# Redesigning a nanobody against 3-phosphoglycerate kinase

The target is 3-phosphoglycerate kinase from Pseudomonas.

Target sequence: MKPVAWLIAALLPLAGGAAASARLELQPQPAGAQVELCFAGEDAPLRYELIVELHGPGGVARTRQAGEARGDGCPVITRLGAAPGSLIEARLSWQRQGQAQPAIERRLQL

Starting nanobody, our first template, numbered sequentially: QVQLQESGGGLVQPGGSLRLSCAASGFTFSDYSMYWVRQAPEKGLEWVSTITFITGIPYYKDSVKGRFTVSRDNAKNTLYLQMNSLKPEDAAQYYCARDTDGGNNDIYRGQGTQVTVSS

The predicted pose of the binder on its target:
């Protein structure tokens, strides 16, 4: 009969802080929207690329912002002017310590 | 390098249908909204349709709404335009396009495919 000790050793909680996480938000504003990219969690090297497109009656505006960040912070806070009925689509591609993370996608219909 | 190759054009009678395809390579297709533009002889480029890069929301020039359907297959790096109820005024060289990343009105486009509508 094997003792329960190896089950306890196999189930010991792993110590560690929360891994870095990302939050991408599109919030309606008067005459447009605000785009906000924030990171939170353990202080670790991050790389990101944020693509934002605004589709409106006058056509398309596209931006691509790439950079480096660590742990907590909001490296992108951008206000966009937009007509009623405009569509905003945004995609975050990001890495934590060189490891690709799942992309984050957001859509806002104004 | 960005490459776009249109196909599927041809000769149809008024009221007929064609399906255009655009094979894309040399870039991450799913990161870009895609466009169909067209050019009739001695005319400028005319925007026809857009499909957005995340959710695939289509936009159409008013004169083609209800007759044309844009779609994309990101797994195949392919853009499509289904054209129904074709009219003589739809006859043109059709191009698929994407914007450059420079924030201007320059575009990448292919060689195009000819659509001819004869009565």

All structures and binding effects here are computed predictions, not measurements.

## Design 1: Thr52Asp and Phe53Met

Problem: In the binder's CDR2 loop, Thr52 touches target His55, Phe53 lies against target Ile51, Glu53, Glu89 and Arg91, and both hydrogen-bond to Glu89. What happens with aspartate and methionine?

Solution: Predicted affinity falls sharply, and no reliable pose emerges. An acid near Glu89 or the missing ring could be responsible.

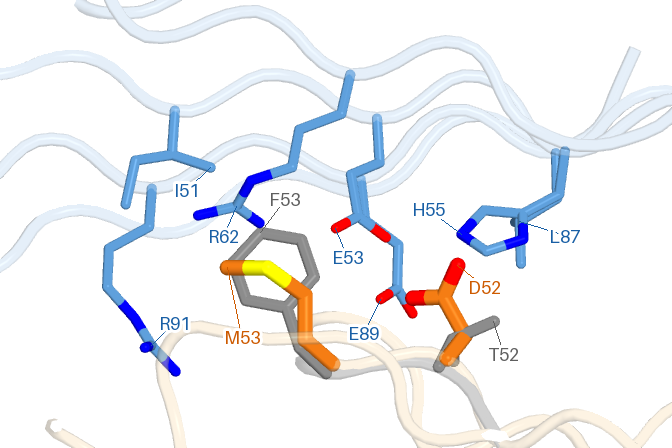
Thr52Asp and Phe53Met overlaid on the template's pose near target Ile51, His55 and Glu89, with old side chains gray, new ones orange and target residues blue. The close-ups each come from a single predicted structure, whose polar contacts are dashed; some don't hold up in repeat predictions, and the text doesn't count them.

## Design 2: Ile57Thr and Thr100Lys

Problem: Binder Ile57 in CDR2 rests on target Leu87, while Thr100 in CDR3 has no lasting contact. Do threonine at 57 and lysine at 100 matter?

Solution: Predicted binding is about unchanged, so the template stays. Thr57 still meets Leu87, and Lys100 finds no steady partner.

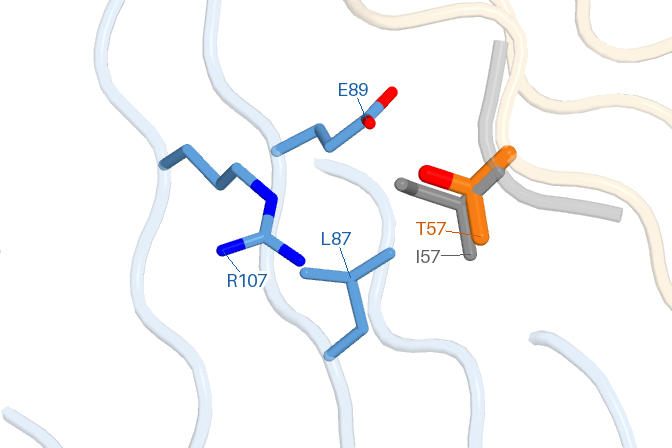
Ile57Thr beside target Leu87, Glu89 and Arg107.

## Design 3: Ser33Gly

Problem: Binder Ser33 in CDR1 hydrogen-bonds to target Glu53 and His55. What if glycine removes its side chain?

Solution: The change is predicted to weaken binding. The pose becomes uncertain, plausibly because the hydroxyl helps anchor it.

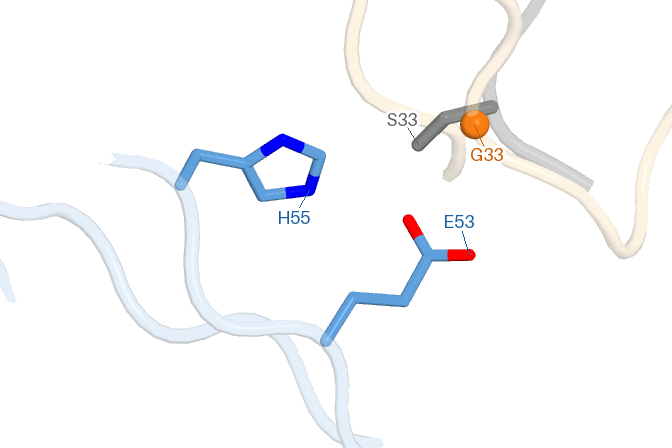
Ser33Gly with target Glu53 and His55.

## Design 4: Thr50Ser

Problem: Binder Thr50 in CDR2 only grazes target His55. How does serine, one methyl group smaller, compare?

Solution: This is a poorer predicted binder, with no dependable pose. So faint a contact does not explain the loss.

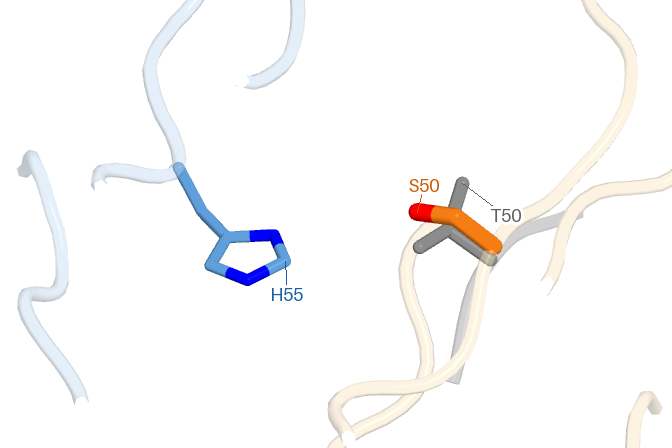
Thr50Ser near target His55.

## Design 5: Ser33Ala

Problem: What if binder Ser33, the partner of target Glu53 and His55, becomes alanine?

Solution: Predicted affinity falls steeply, leaving the pose unresolved. A methyl group cannot hydrogen-bond and probably sits poorly against these polar residues.

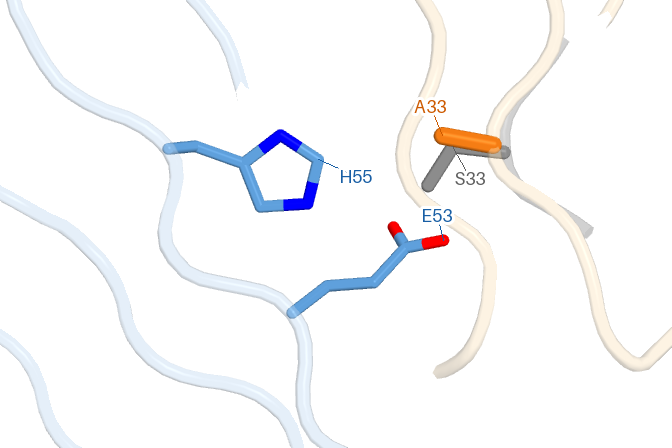
Ser33Ala with target Glu53 and His55.

## Design 6: Ile54Phe

Problem: Binder Ile54 in CDR2 nestles against target Glu89, Ala90, Arg91 and Glu105, its backbone bonding to Glu89. What does phenylalanine do here?

Solution: It is predicted to diminish binding greatly. No clear pose forms, perhaps because the ring is too bulky.

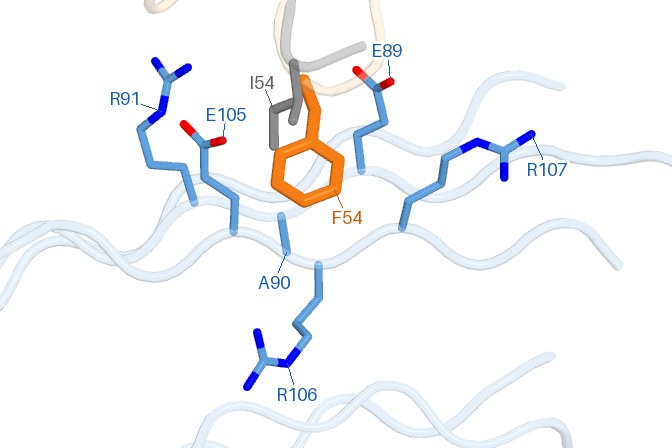
Ile54Phe overlaid on the template's pose near target Glu89, Ala90, Arg91 and Glu105.

## Design 7: Tyr59Arg

Problem: Binder Tyr59 in CDR2 leans on target His55. How does arginine fare?

Solution: Predicted affinity holds roughly level, and the template is kept. Arg59 still touches His55 and adds a hydrogen bond to its backbone. Binder Ile57 reaches target Arg107, but binder Asp101 loses its salt bridge to target Arg64, so the effects may cancel.

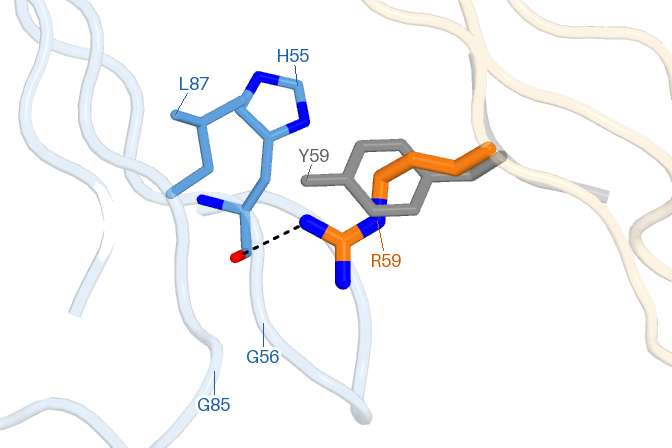
Tyr59Arg near target His55, Gly56 and Leu87.

## Design 8: Ile57Asp

Problem: What if aspartate replaces binder Ile57 against target Leu87?

Solution: Predicted affinity falls, and the pose is in doubt. Since threonine appears tolerated, the likely trouble is a negative charge beside leucine and near target Glu89.

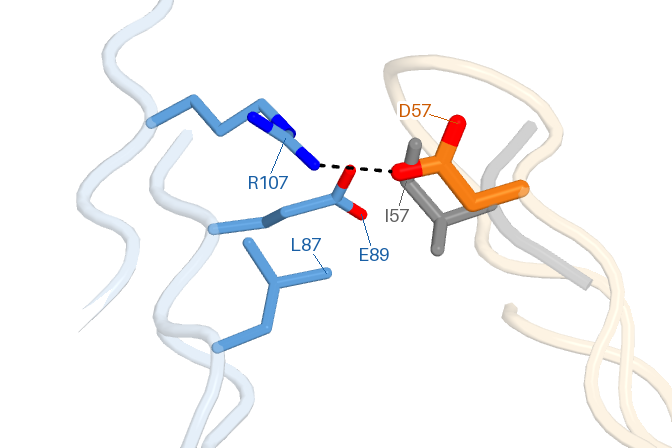
Ile57Asp beside target Leu87, Glu89 and Arg107.

## Design 9: Asp99Arg

Problem: Binder Asp99 in CDR3 just brushes target Val60. What does reversing its charge with arginine do?

Solution: The change is predicted to boost binding greatly, and this becomes the template. Arg99 hydrogen-bonds to the Val60 backbone, although binder Asp101 loses its salt bridge to target Arg64. Longer reach and removal of the acid may both help.

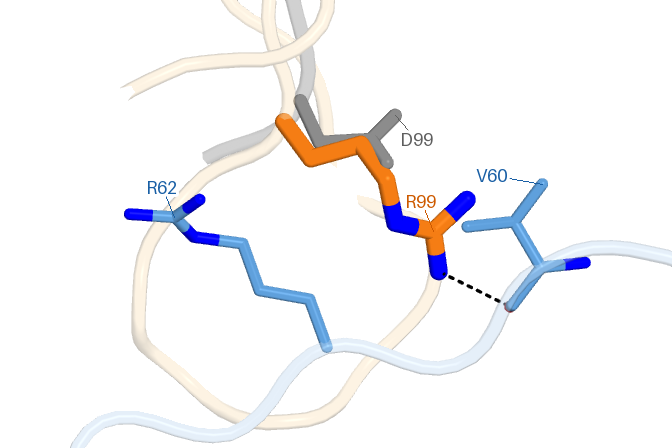
Asp99Arg with target Val60 and Arg62.

## Design 10: Ser33Gly

Problem: With Arg99 in place, binder Ser33 hydrogen-bonds to target Glu53. How does glycine fare in this setting?

Solution: It makes a poorer predicted binder. Gly33 bonds to Glu53 through its backbone, and binder Thr52 and Arg99 gain packing against target Glu89 and Arg62, respectively. These apparently do not make up for the hydroxyl.

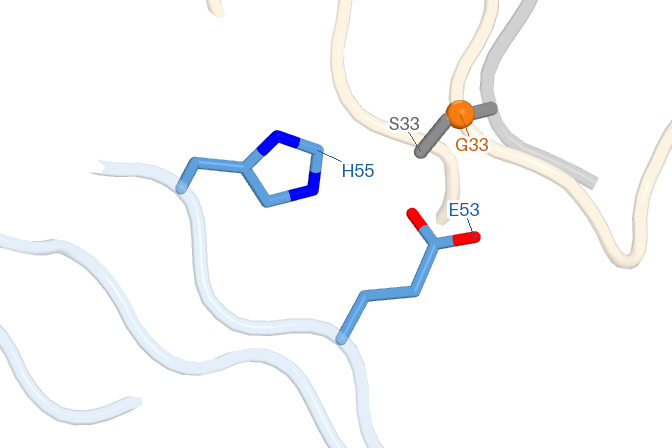
Ser33Gly beside target Glu53 and His55.

## Design 11: Ser33Gly and Arg99Leu

Problem: Binder Ser33 bonds to target Glu53, and binder Arg99 to the target's Val60 backbone. What if they become glycine and leucine?

Solution: Predicted binding is much the same, so the template stands. The Gly33 backbone bonds to Glu53, Leu99 lies along target Val60, Ala61 and Arg62, and binder Thr50 meets target His55. Comparison with design 10 suggests that leucine's packing offsets glycine's cost, so position 99 need not be positive.

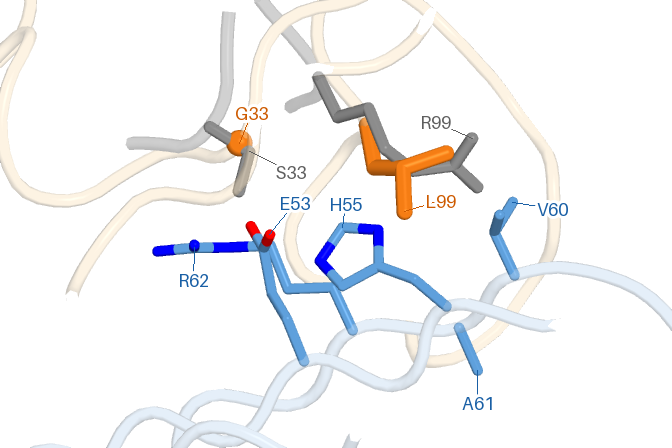
Ser33Gly and Arg99Leu with target Glu53, His55, Val60, Ala61 and Arg62.

## Design 12: Ser33Arg and Tyr59Thr

Problem: Binder Ser33 bonds to target Glu53, while binder Tyr59 touches target His55. What follows from arginine at 33 and threonine at 59?

Solution: The pair is predicted to weaken binding severely, with no trustworthy pose. Arginine may crowd its site, or threonine may fall short of His55; this design cannot separate the two.

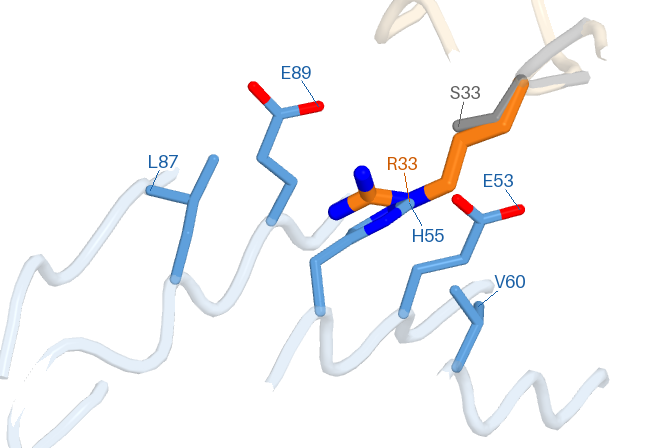
Ser33Arg overlaid on the template's pose near target Glu53, His55 and Val60.

## Design 13: Tyr59Trp and Gly103Ile

Problem: Binder Tyr59 contacts target His55, and Gly103 in CDR3 skims target Arg62. What do the larger tryptophan and isoleucine bring?

Solution: Predicted affinity falls. Trp59 covers target His55 and Gly56, while Ile103 makes no stable contact. These contacts do not reveal which change is responsible.

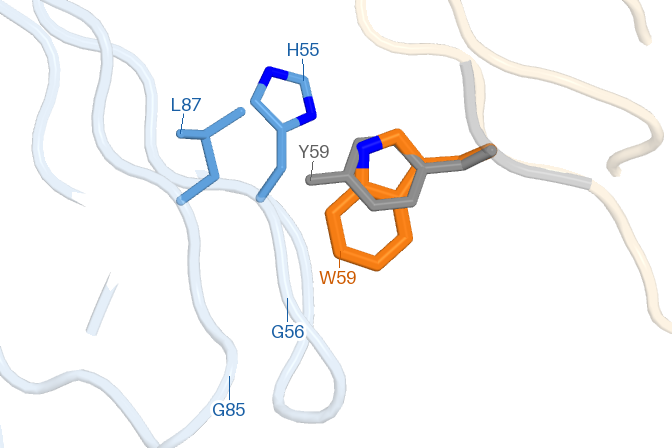
Tyr59Trp near target His55, Gly56 and Leu87.

## Design 14: Phe53Tyr

Problem: Binder Phe53 sits among target Ile51, Glu53, Glu89 and Arg91. What does tyrosine's extra hydroxyl do?

Solution: The result is a far poorer predicted binder without a settled pose. The site may lack room for the hydroxyl, or bury it unpaired.

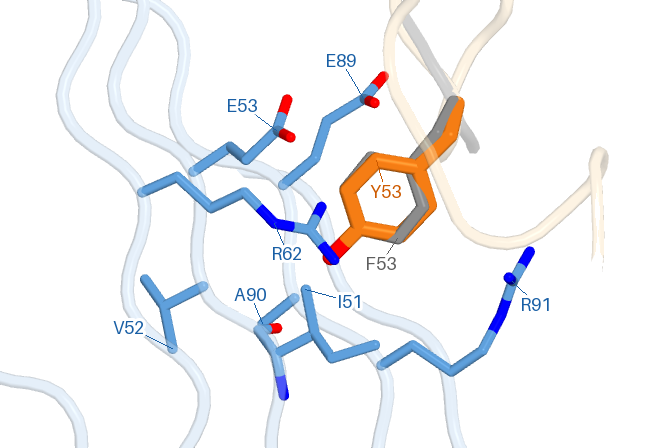
Phe53Tyr overlaid on the template's pose among target Ile51, Glu53, Glu89 and Arg91.

## Design 15: Thr55Ser and Pro58Lys

Problem: In CDR2, binder Thr55 hydrogen-bonds to target Glu89 and touches target Arg107, while binder Pro58 has no regular contact. What happens with serine and lysine?

Solution: Together they are predicted to strengthen binding, and both enter the template. Ser55 keeps the Glu89 bonds and adds one to Arg107; Lys58 has no steady partner. Binder Asp101 regains its salt bridge to target Arg64, and binder Gly103 bonds backbone to backbone with target Arg62. Either serine's new bond or a loop adjustment on losing proline could explain the gain.

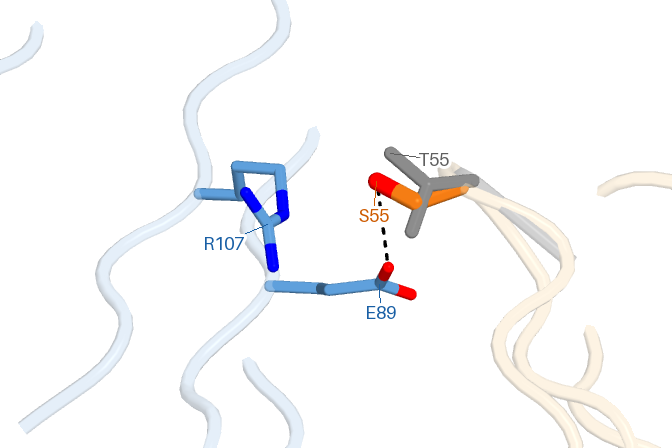
Thr55Ser with target Glu89 and Arg107.

## Design 16: Ser33Tyr

Problem: In this template, binder Ser33 hydrogen-bonds to target Glu53 and His55. What if tyrosine supplies the hydroxyl instead?

Solution: Predicted affinity falls a long way, and no convincing pose appears. The ring probably cannot fit where serine does.

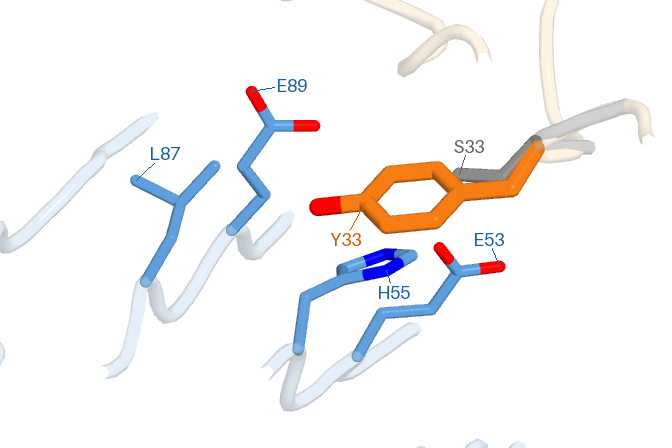
Ser33Tyr overlaid on the template's pose near target Glu53 and His55.

## The resulting nanobody: Thr55Ser, Pro58Lys and Asp99Arg

Design 15 is the best overall, a far better predicted binder than the start, with a confidently modelled interface.

Final sequence: QVQLQESGGGLVQPGGSLRLSCAASGFTFSDYSMYWVRQAPEKGLEWVSTITFISGIKYYKDSVKGRFTVSRDNAKNTLYLQMNSLKPEDAAQYYCARRTDGGNNDIYRGQGTQVTVSS

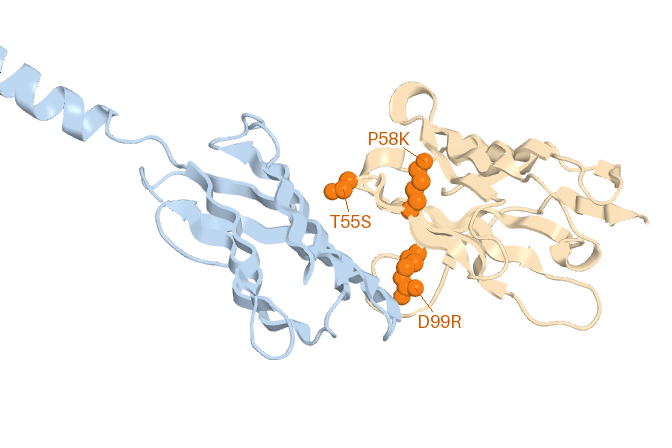
The final complex, with the target pale blue, the binder pale orange and the changed side chains as orange spheres.

## What this target wants

The predictions favor a close fit of CDR1 and CDR2 against the target's strands. On the binder, that means a small hydroxyl-bearing residue at 33 for target Glu53 and His55, phenylalanine at 53 and a branched aliphatic residue at 54. Small, neutral hydrogen bonders at 52 and 55 serve target Glu89. Binder Asp31 and Asp101, never varied, supply salt bridges to target arginines.

Binder position 99 offers the largest predicted gain, favoring a side chain that reaches the target strand around Val60: arginine, or leucine, tested only alongside Gly33. Positions 57 and 59 appear more forgiving, accepting threonine and arginine, respectively.

The predictions argue against enlarging binder Ser33, Phe53 or Ile54, removing only the Ser33 hydroxyl, trimming Thr50, or having an acid at 57, 99 and possibly 52.